# Reading a nanobody interface on a MoaD/ThiS family protein

The target is a MoaD/ThiS family protein from the TACK group: MITIKIRALFHLKDMLGARELTLKLKEGATIKDLIQILIERYGDKVESVLIGPNGKLNPIITILVNGLQIDFFNGINTTLADGDTVSFIPPVGGG

The starting binder is a nanobody of 124 residues: QVQLVESGGGLVQAGGSLKVSCAASGRTFNLEDMAWFRQAPGKEREFVSGIFRSGFAYYADSVKGRFTISRDNTKNTVSLQMDSLKPEDTAVYYCAASTEWTFRIRRKGSYDYWGQGTQVTVSS

Predicted starting complex, target first:
């Protein structure tokens, strides 16, 4: 099992009911797995925010692993490690 | 193009076990999501279980704890071990696959490729 810290920044905290939470995942879990687990646990609150009409990740949401965008790694297939922090960030400041 | 072929269906007594398997062939290098659906006579095709390329598995509530999905990405196969079978599990079981990932894994519309199905019959 690995332990991951989830941060939902700015107004996104509403989808989790908290600014921060901790989840335990199987070793080898990816960002895709994490997002699916959040959808299964929180339902429409998470799905309406993170998922676009095509069933893919909403492109206006930024996802960071330990401060770096997932595009720097393997996108939604980025593998997580114990102690990683995953942050969800909306478009902010009117630009 | 991907072709899916199911196998392993049959007749089993209630309380028994059965394993169904699905082999994918063709352009399989980009297979992402794979799933089992089932359809009983007179009913809509319903989600049974799904599995990501990572090995993360998801189950319909009605089969959770009794069914185990597994996947071999090297052989491009997906299997469903069905234990504690009930007459209500009687259905044609369909293998499904997609080359594009989605977070709507429980929807039949999320899958582009389908097998022809294998019959599972559970006698009381």
């Amino acid at each position: 099992m690995i332990t991951i810290k989830i941060r939902a920044l700015f107004h996104l905290k509403d989808m989790l009911g908290a600014r921060e939470l901790t989840l335990k995942l199987k070793e080898g879990a990816t960002i895709k797995d994490l997002i699916q687990i959040l959808i299964e646990r929180y339902g429409d609150k998470v799905e309406s925010v993170l998922i676009g009409p095509n069933g893919k990740l909403n492109p206006i949401i930024t996802i960071l692993v330990n401060g770096l965008q997932i595009d720097f790694f393997n996108g939604i297939n980025t593998t997580l490690a114990d102690g990683d922090t995953v942050s969800f960030i909306p478009p902010v400041g009117g630009g | 193009q991907v072709q899916l072929v199911e196998s392993g269906g049959g007749l089993v007594q209630a309380g028994g076990s059965l394993k169904v398997s699905c082999a994918a062939s063709g352009r399989t290098f980009n297979l992402e999501d794979m799933a089992w659906f089932r359809q009983a006579p007179g009913k809509e095709r319903e989600f049974v279980s799904g599995i990501f390329r990572s090995g993360f598995a998801y189950y319909a509530d009605s089969v959770k704890g009794r069914f185990t999905i597994s996947r071999d990405n090297t052989k491009n196969t997906v299997s469903l071990q069905m234990d504690s079978l009930k007459p209500e599990d009687t259905a044609v079981y369909y293998c499904a696959a997609s080359t594009e990932w989605t977070f709507r894994i429980r929807r039949k519309g999320s899958y582009d490729y389908w097998g022809q199905g294998t019959q599972v019959t559970v006698s009381s």

Residues are numbered sequentially along each chain, not by an antibody scheme. All structures and binding effects here are estimates from computer models, and no experiment has tested them.

Look first at the site. On the target, a helix presents K32, D33, I35, Q36, I37, I39 and E40, with E47 on another helical stretch. Beside them, loops offer I51, P53, G55, K56, L57 and I76. So the surface mixes greasy patches with charges of both signs. The nanobody meets it with three loops, CDR1, CDR2 and CDR3. At each trial, the question is what one or two substitutions do to the current best design, the parent.

## 1. F52H with S54A

Q: In CDR2, binder F52 lies against target K32, D33 and Q36, while binder S54 hydrogen-bonds to target D33. What is the net effect on binding of F52H and S54A together?

A: A large net loss in predicted binding, so the parent stays. The model gives no reliable placement for either new residue. Histidine is more polar than phenylalanine, and alanine's side chain cannot hydrogen-bond. Either change may hurt, but the pair cannot be separated.

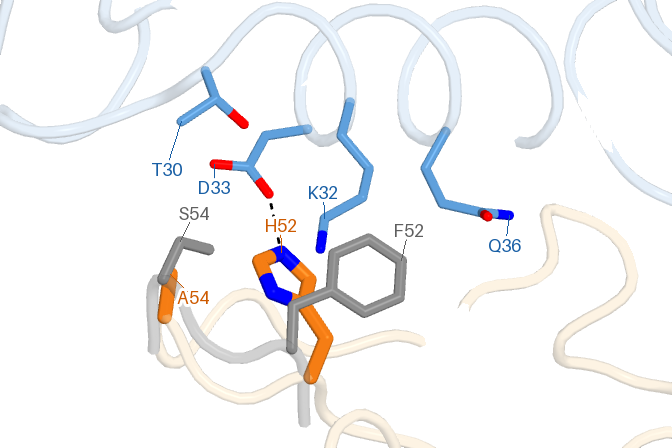
Close-up of F52H and S54A, with the old side chains in gray, the new ones in orange, and target residues T30, K32, D33 and Q36 in blue. Dashes in these pictures mark polar contacts in a single prediction; only those that persist from model to model count as bonds in the text.

## 2. T102I

Q: Binder T102, in CDR3, uses its side chain to hydrogen-bond to the backbone of target G55. How does T102I alter the interaction?

A: The interaction is predicted to be greatly diminished, and the parent is kept. I102 has no dependable modelled position. Isoleucine is bulkier and cannot make that hydrogen bond; either property could matter, and this trial does not tell them apart.

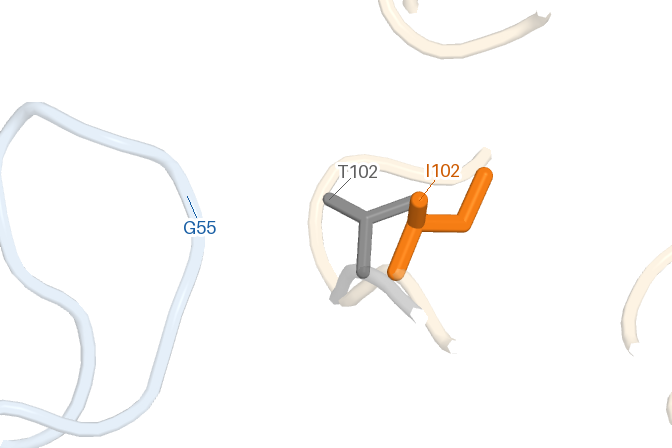
Close-up of T102I beside target residue G55.

## 3. D33Y with F56I

Q: Binder D33, in CDR1, forms a salt bridge with target K32. Binder F56, in CDR2, packs against target K26, A29, D33 and I37. What follows for target engagement from D33Y and F56I?

A: Probably much weaker engagement, and the parent stands. Neither new side chain can be placed with confidence. Tyrosine lacks the negative charge that faced the lysine, and isoleucine lacks phenylalanine's ring. Both losses are plausible causes, and the shared trial credits neither.

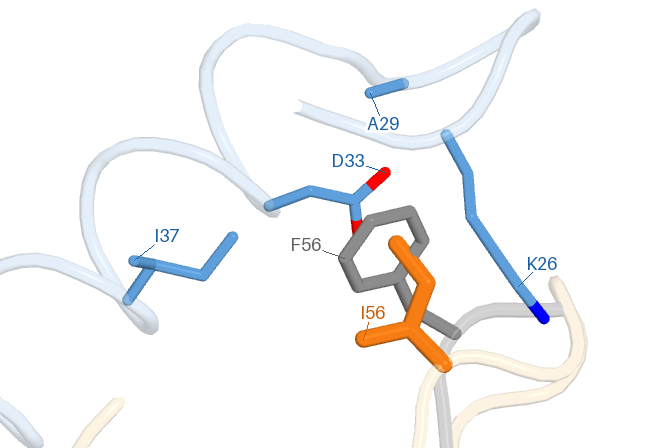
Close-up of F56I, with target residues K26, A29, D33 and I37.

## 4. R104L

Q: Binder R104, in CDR3, forms a salt bridge with target E47, hydrogen-bonds through its side chain to the backbone of target P53, and packs on target P53 and G55. Does R104L retain, exceed or fall short of the parent's binding?

A: It is predicted to fall short, so the parent remains. L104 keeps only the packing on target G55, and the neighboring binder F103 loses its contact with target L57. Leucine probably gives up the charge and hydrogen bonding without winning enough packing in return.

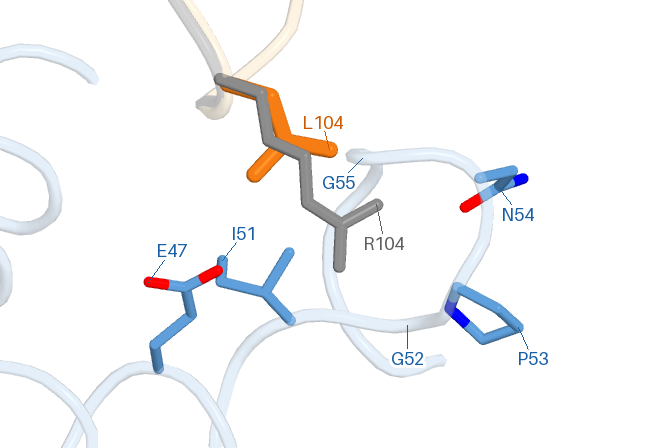
Close-up of R104L, with target residues E47, I51, G52, P53, N54 and G55.

## 5. F52Y

Q: Return to binder F52, which packs on target K32, D33 and Q36. What is the expected outcome of F52Y, which keeps the ring and adds a hydroxyl?

A: Binding is likely to be severely impaired relative to the parent, which is retained. The model cannot settle where Y52 sits. With so small a difference between the two side chains, the likely culprit is the added polar group in a spot that suits a greasy one.

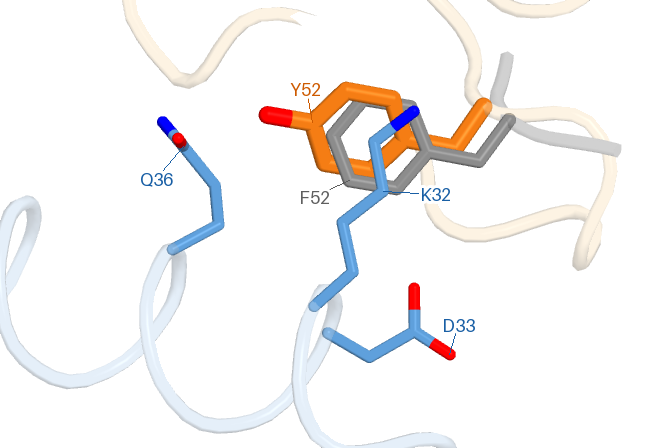
Close-up of F52Y, with target residues K32, D33 and Q36.

## 6. D33H

Q: Binder D33 pairs with target K32 through a salt bridge. Would you expect D33H, on its own, to help this binder engage the target?

A: No, it is predicted to hinder engagement, and the parent is unchanged. H33 makes no lasting contact with the target. Binder F52 loses its packing on target D33, although the backbone of binder F103 gains a hydrogen bond to target Q36. The missing negative charge opposite the lysine is the probable reason.

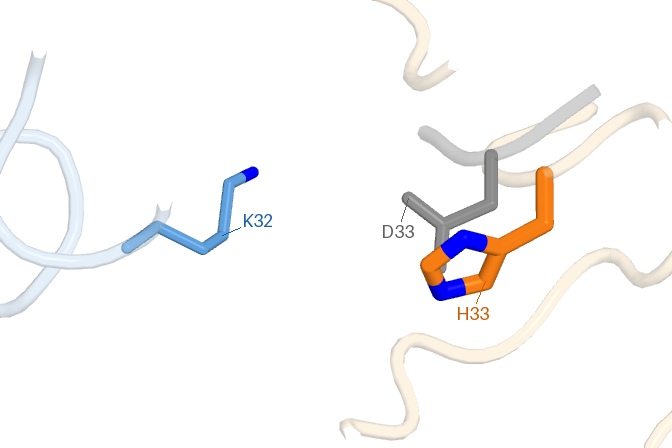
Close-up of D33H beside target residue K32.

## 7. R104K

Q: Binder R104 still holds target E47 by a salt bridge and reaches the backbone of target P53, with packing on target P53 and G55. What is the net effect of R104K?

A: No real net effect is predicted, so the parent carries on. K104 keeps the salt bridge to target E47 and the packing on target G55, but loses both contacts with target P53. Keeping the positive charge opposite the glutamate probably makes up for much of that loss.

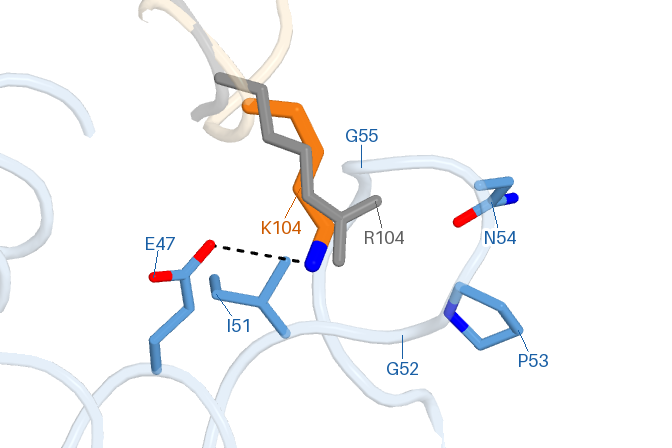
Close-up of R104K, with target residues E47, I51, G52, P53, N54 and G55.

## 8. I105V

Q: Binder I105, in CDR3, packs on target Q36. How does I105V, a trim to a slightly smaller greasy residue, alter the interaction?

A: The interaction is predicted to be enhanced, and this variant becomes the new parent. V105 still packs on target Q36, while binder F56 loses its packing on target K26 and A29. The listed contacts do not explain the gain.

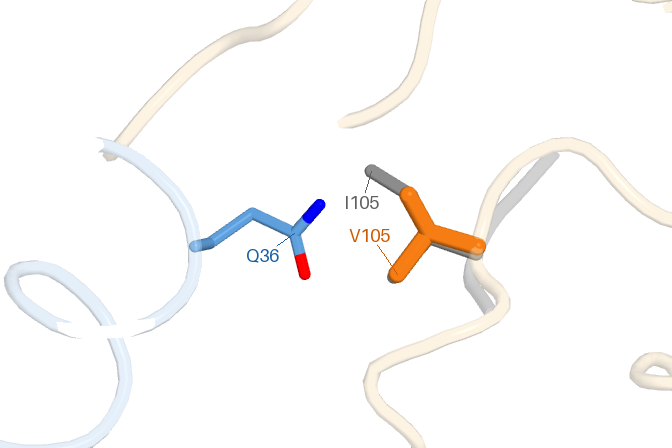
Close-up of I105V beside target residue Q36.

## 9. F52L

Q: In the new parent, binder F52 keeps its place against target K32, D33 and Q36. What does F52L, greasy but without a ring, do to target engagement?

A: Probably no change in engagement, so the parent is kept. L52 packs only on target Q36. Around it, binder F56 trades target D33 for target E40, and the backbone of binder F103 gains a hydrogen bond to target Q36. Leucine's greasy bulk, with those shifts, may offset the lost contacts.

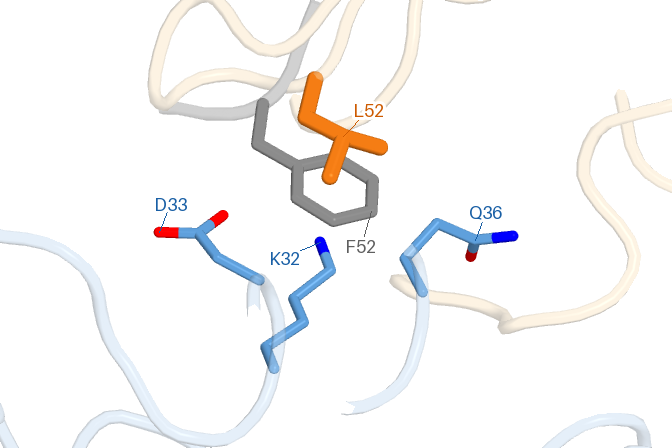
Close-up of F52L, with target residues K32, D33 and Q36.

## 10. F52V

Q: Now a shorter greasy residue at the same place. Binder F52 packs on target K32, D33 and Q36; does F52V retain, exceed or fall short of the parent's binding?

A: It is predicted to fall far short, and the parent holds. V52 only grazes target D33. Valine is greasy too, so its smaller size is the likely problem.

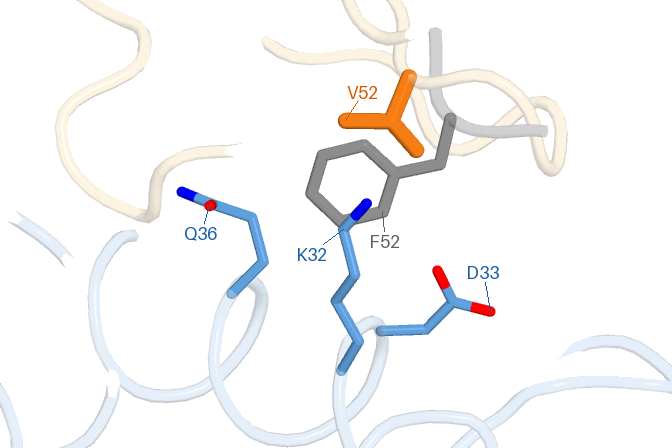
Close-up of F52V, with target residues K32, D33 and Q36.

## 11. W101D with R104Y

Q: In CDR3, binder W101 packs on target K32, K56 and I76, and its backbone hydrogen-bonds to target K56. Binder R104 has a salt bridge to target E47, a side-chain hydrogen bond to the backbone of target G52, and packing on target G55. What is the expected outcome of W101D and R104Y?

A: Binding is likely improved relative to the parent, and the double variant takes its place. D101 forms a salt bridge with target K32, packs on target K32 and I76, and keeps the backbone hydrogen bond. Y104 packs on target E47, I51, N54 and G55 and still reaches the backbone of target G52. In exchange, binder T102 loses its hydrogen bond to target G55, and binder F103 its packing on target Q36. An acid facing a lysine and a broad aromatic ring both look favorable, but the gain belongs to the pair.

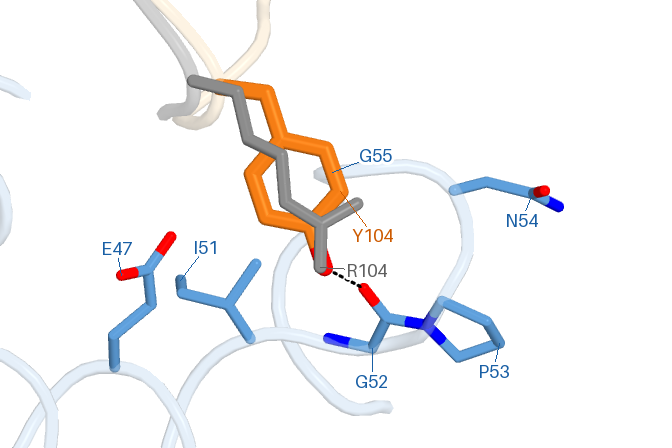
Close-up of R104Y, with target residues E47, I51, G52, P53, N54 and G55.

## 12. T102I in the new parent

Q: Binder T102 now only skims target K32 and G55. Would you expect T102I to help here?

A: No, it is predicted to hinder engagement badly, and the parent stays. I102 merely touches target G55, the backbone of binder D101 loses its hydrogen bond to target K56, and binder Y104 loses its packing on target N54. T102 had no hydrogen bond to lose this time, so that cannot be the whole story; isoleucine's greasy bulk may disturb its neighbors.

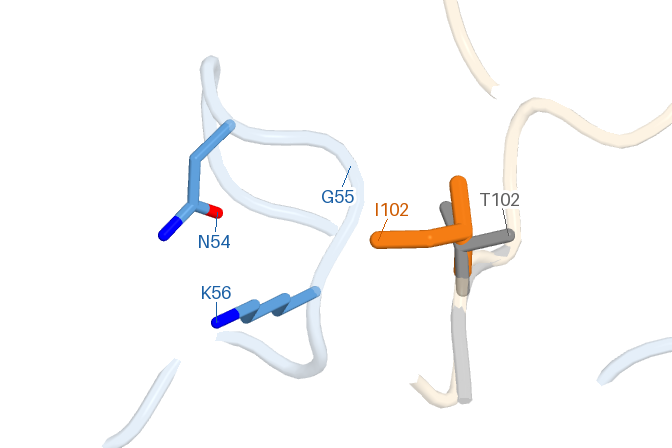
Close-up of T102I, with target residues N54, G55 and K56.

## 13. S110Y

Q: Binder S110, late in CDR3, has no lasting contact with the target. What is the net effect of S110Y, which puts a large aromatic there?

A: A net loss in predicted binding, so the parent is retained. Y110 makes only glancing contact with target P53, N54 and G55, and binder V105 loses its packing on target Q36. The added bulk seems to cost more than it earns.

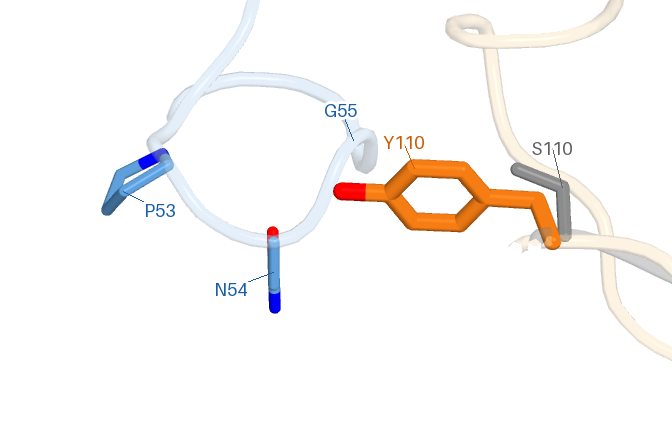
Close-up of S110Y, with target residues P53, N54 and G55.

## 14. S54E with F56W

Q: Binder S54 hydrogen-bonds to target D33, and binder F56 packs on target D33, Q36 and I37. How do S54E and F56W together alter the interaction?

A: The interaction is predicted to be greatly diminished, leaving the parent in place. Neither new residue gets a believable position. Glutamate would bring a negative charge toward the target's own aspartate, and tryptophan is larger than phenylalanine. The first is an obvious suspect, but the trial cannot isolate it.

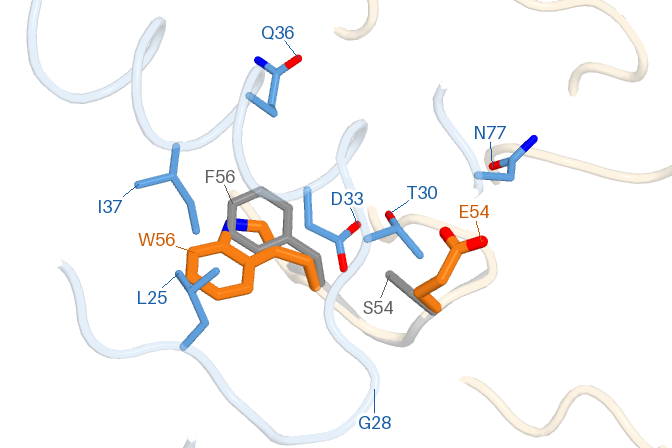
Close-up of F56W and S54E laid onto the earlier design's pose, with target residues L25, G28, T30, D33, Q36, I37 and N77.

## 15. Y104W

Q: Binder Y104 packs on target E47, I51, N54 and G55, and its side chain hydrogen-bonds to the backbone of target G52. What does Y104W do to target engagement?

A: Probably no change in engagement, so the parent continues. W104 hydrogen-bonds to target E47 and packs on target N54 and G55, giving up the other contacts. Another large aromatic that can also hydrogen-bond appears to serve about equally well.

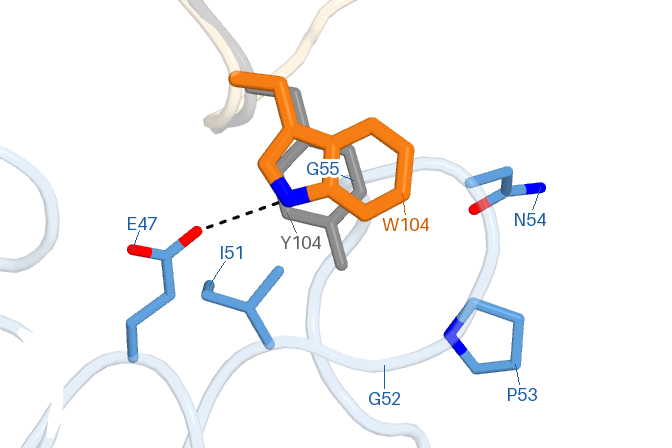
Close-up of Y104W, with target residues E47, I51, G52, P53, N54 and G55.

## 16. Y58L

Q: Binder Y58, in CDR2, packed on target Q36 and E40 in the starting design but has no lasting contact in the present parent. Does Y58L retain, exceed or fall short of the parent's binding?

A: It is predicted to exceed it, and becomes the new parent. L58 packs on target Q36 and E40, while binder V105 loses its packing on target Q36. A compact greasy side chain probably suits this spot better than tyrosine.

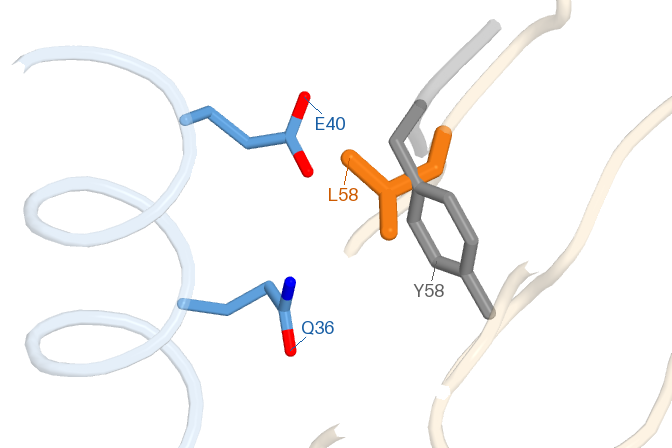
Close-up of Y58L, with target residues Q36 and E40.

## 17. F52E

Q: Binder F52 still packs on target K32, D33 and Q36. What is the expected outcome of F52E, which puts a negative charge there?

A: Binding is likely to be severely impaired relative to the parent, which stands. E52 has no trustworthy modelled position. A charged side chain replaces a greasy one beside target D33, itself negative, and nearby target K32 evidently does not compensate in the prediction.

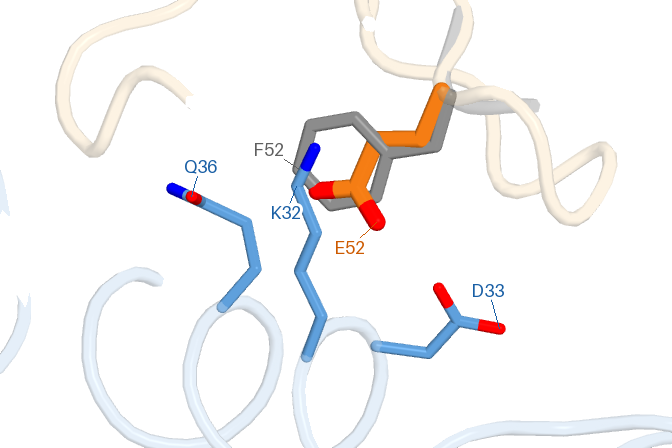
Close-up of F52E laid onto the earlier design's pose, with target residues K32, D33 and Q36.

## The design that emerges

The overall best is the parent set by Y58L, which also carries I105V, W101D and R104Y. It is predicted to bind far better than the start, through a confidently modelled interface: QVQLVESGGGLVQAGGSLKVSCAASGRTFNLEDMAWFRQAPGKEREFVSGIFRSGFALYADSVKGRFTISRDNTKNTVSLQMDSLKPEDTAVYYCAASTEDTFYVRRKGSYDYWGQGTQVTVSS

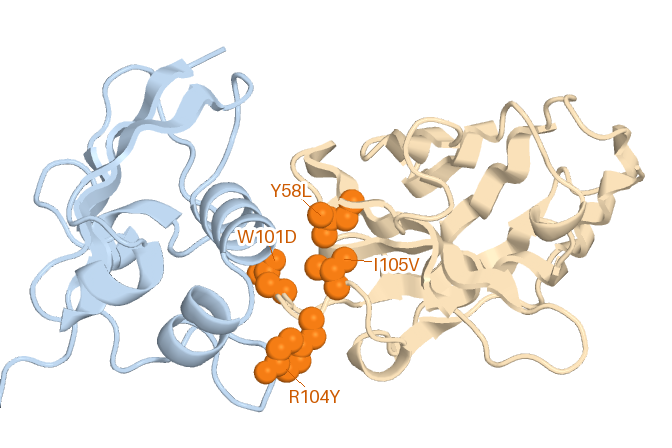
The whole final complex, with the target in pale blue, the binder in pale orange, and side chains that differ from the start as orange spheres.

## What this target wants from a binder

Begin with CDR2. At position 52 the predictions favor a greasy side chain of good size: phenylalanine or leucine serves, while valine, tyrosine and glutamate fare badly, as does histidine in its pair. Position 58 favors leucine against target Q36 and E40. Serine at 54 and phenylalanine at 56 look worth keeping, though their replacements were only tried in pairs.

Next, match the charges. An acid at binder 33 suits target K32, and histidine there is predicted to cost binding. Aspartate at 101 pairs with the same lysine, though its benefit was never separated from that of Y104. In the final model, binder E100 pairs with target K56 and binder R106 with target E40; neither was varied.

In CDR3, F103 reaches across target K32, I35, I39, I51, K56, L57 and I76. It too was never varied, but so broad a contact argues for keeping it. Position 104 accepts two solutions, a positive charge facing target E47 or a large aromatic that can hydrogen-bond; plain leucine offers neither. Threonine at 102 should stay, since isoleucine is predicted to do great harm in two different parents. Valine is favored at 105 for reasons the contacts do not show.

What should you avoid? The predictions warn against polar or undersized residues at 52, isoleucine at 102, and a bulky tyrosine at 110. Be wary, too, of bringing negative charge near target D33.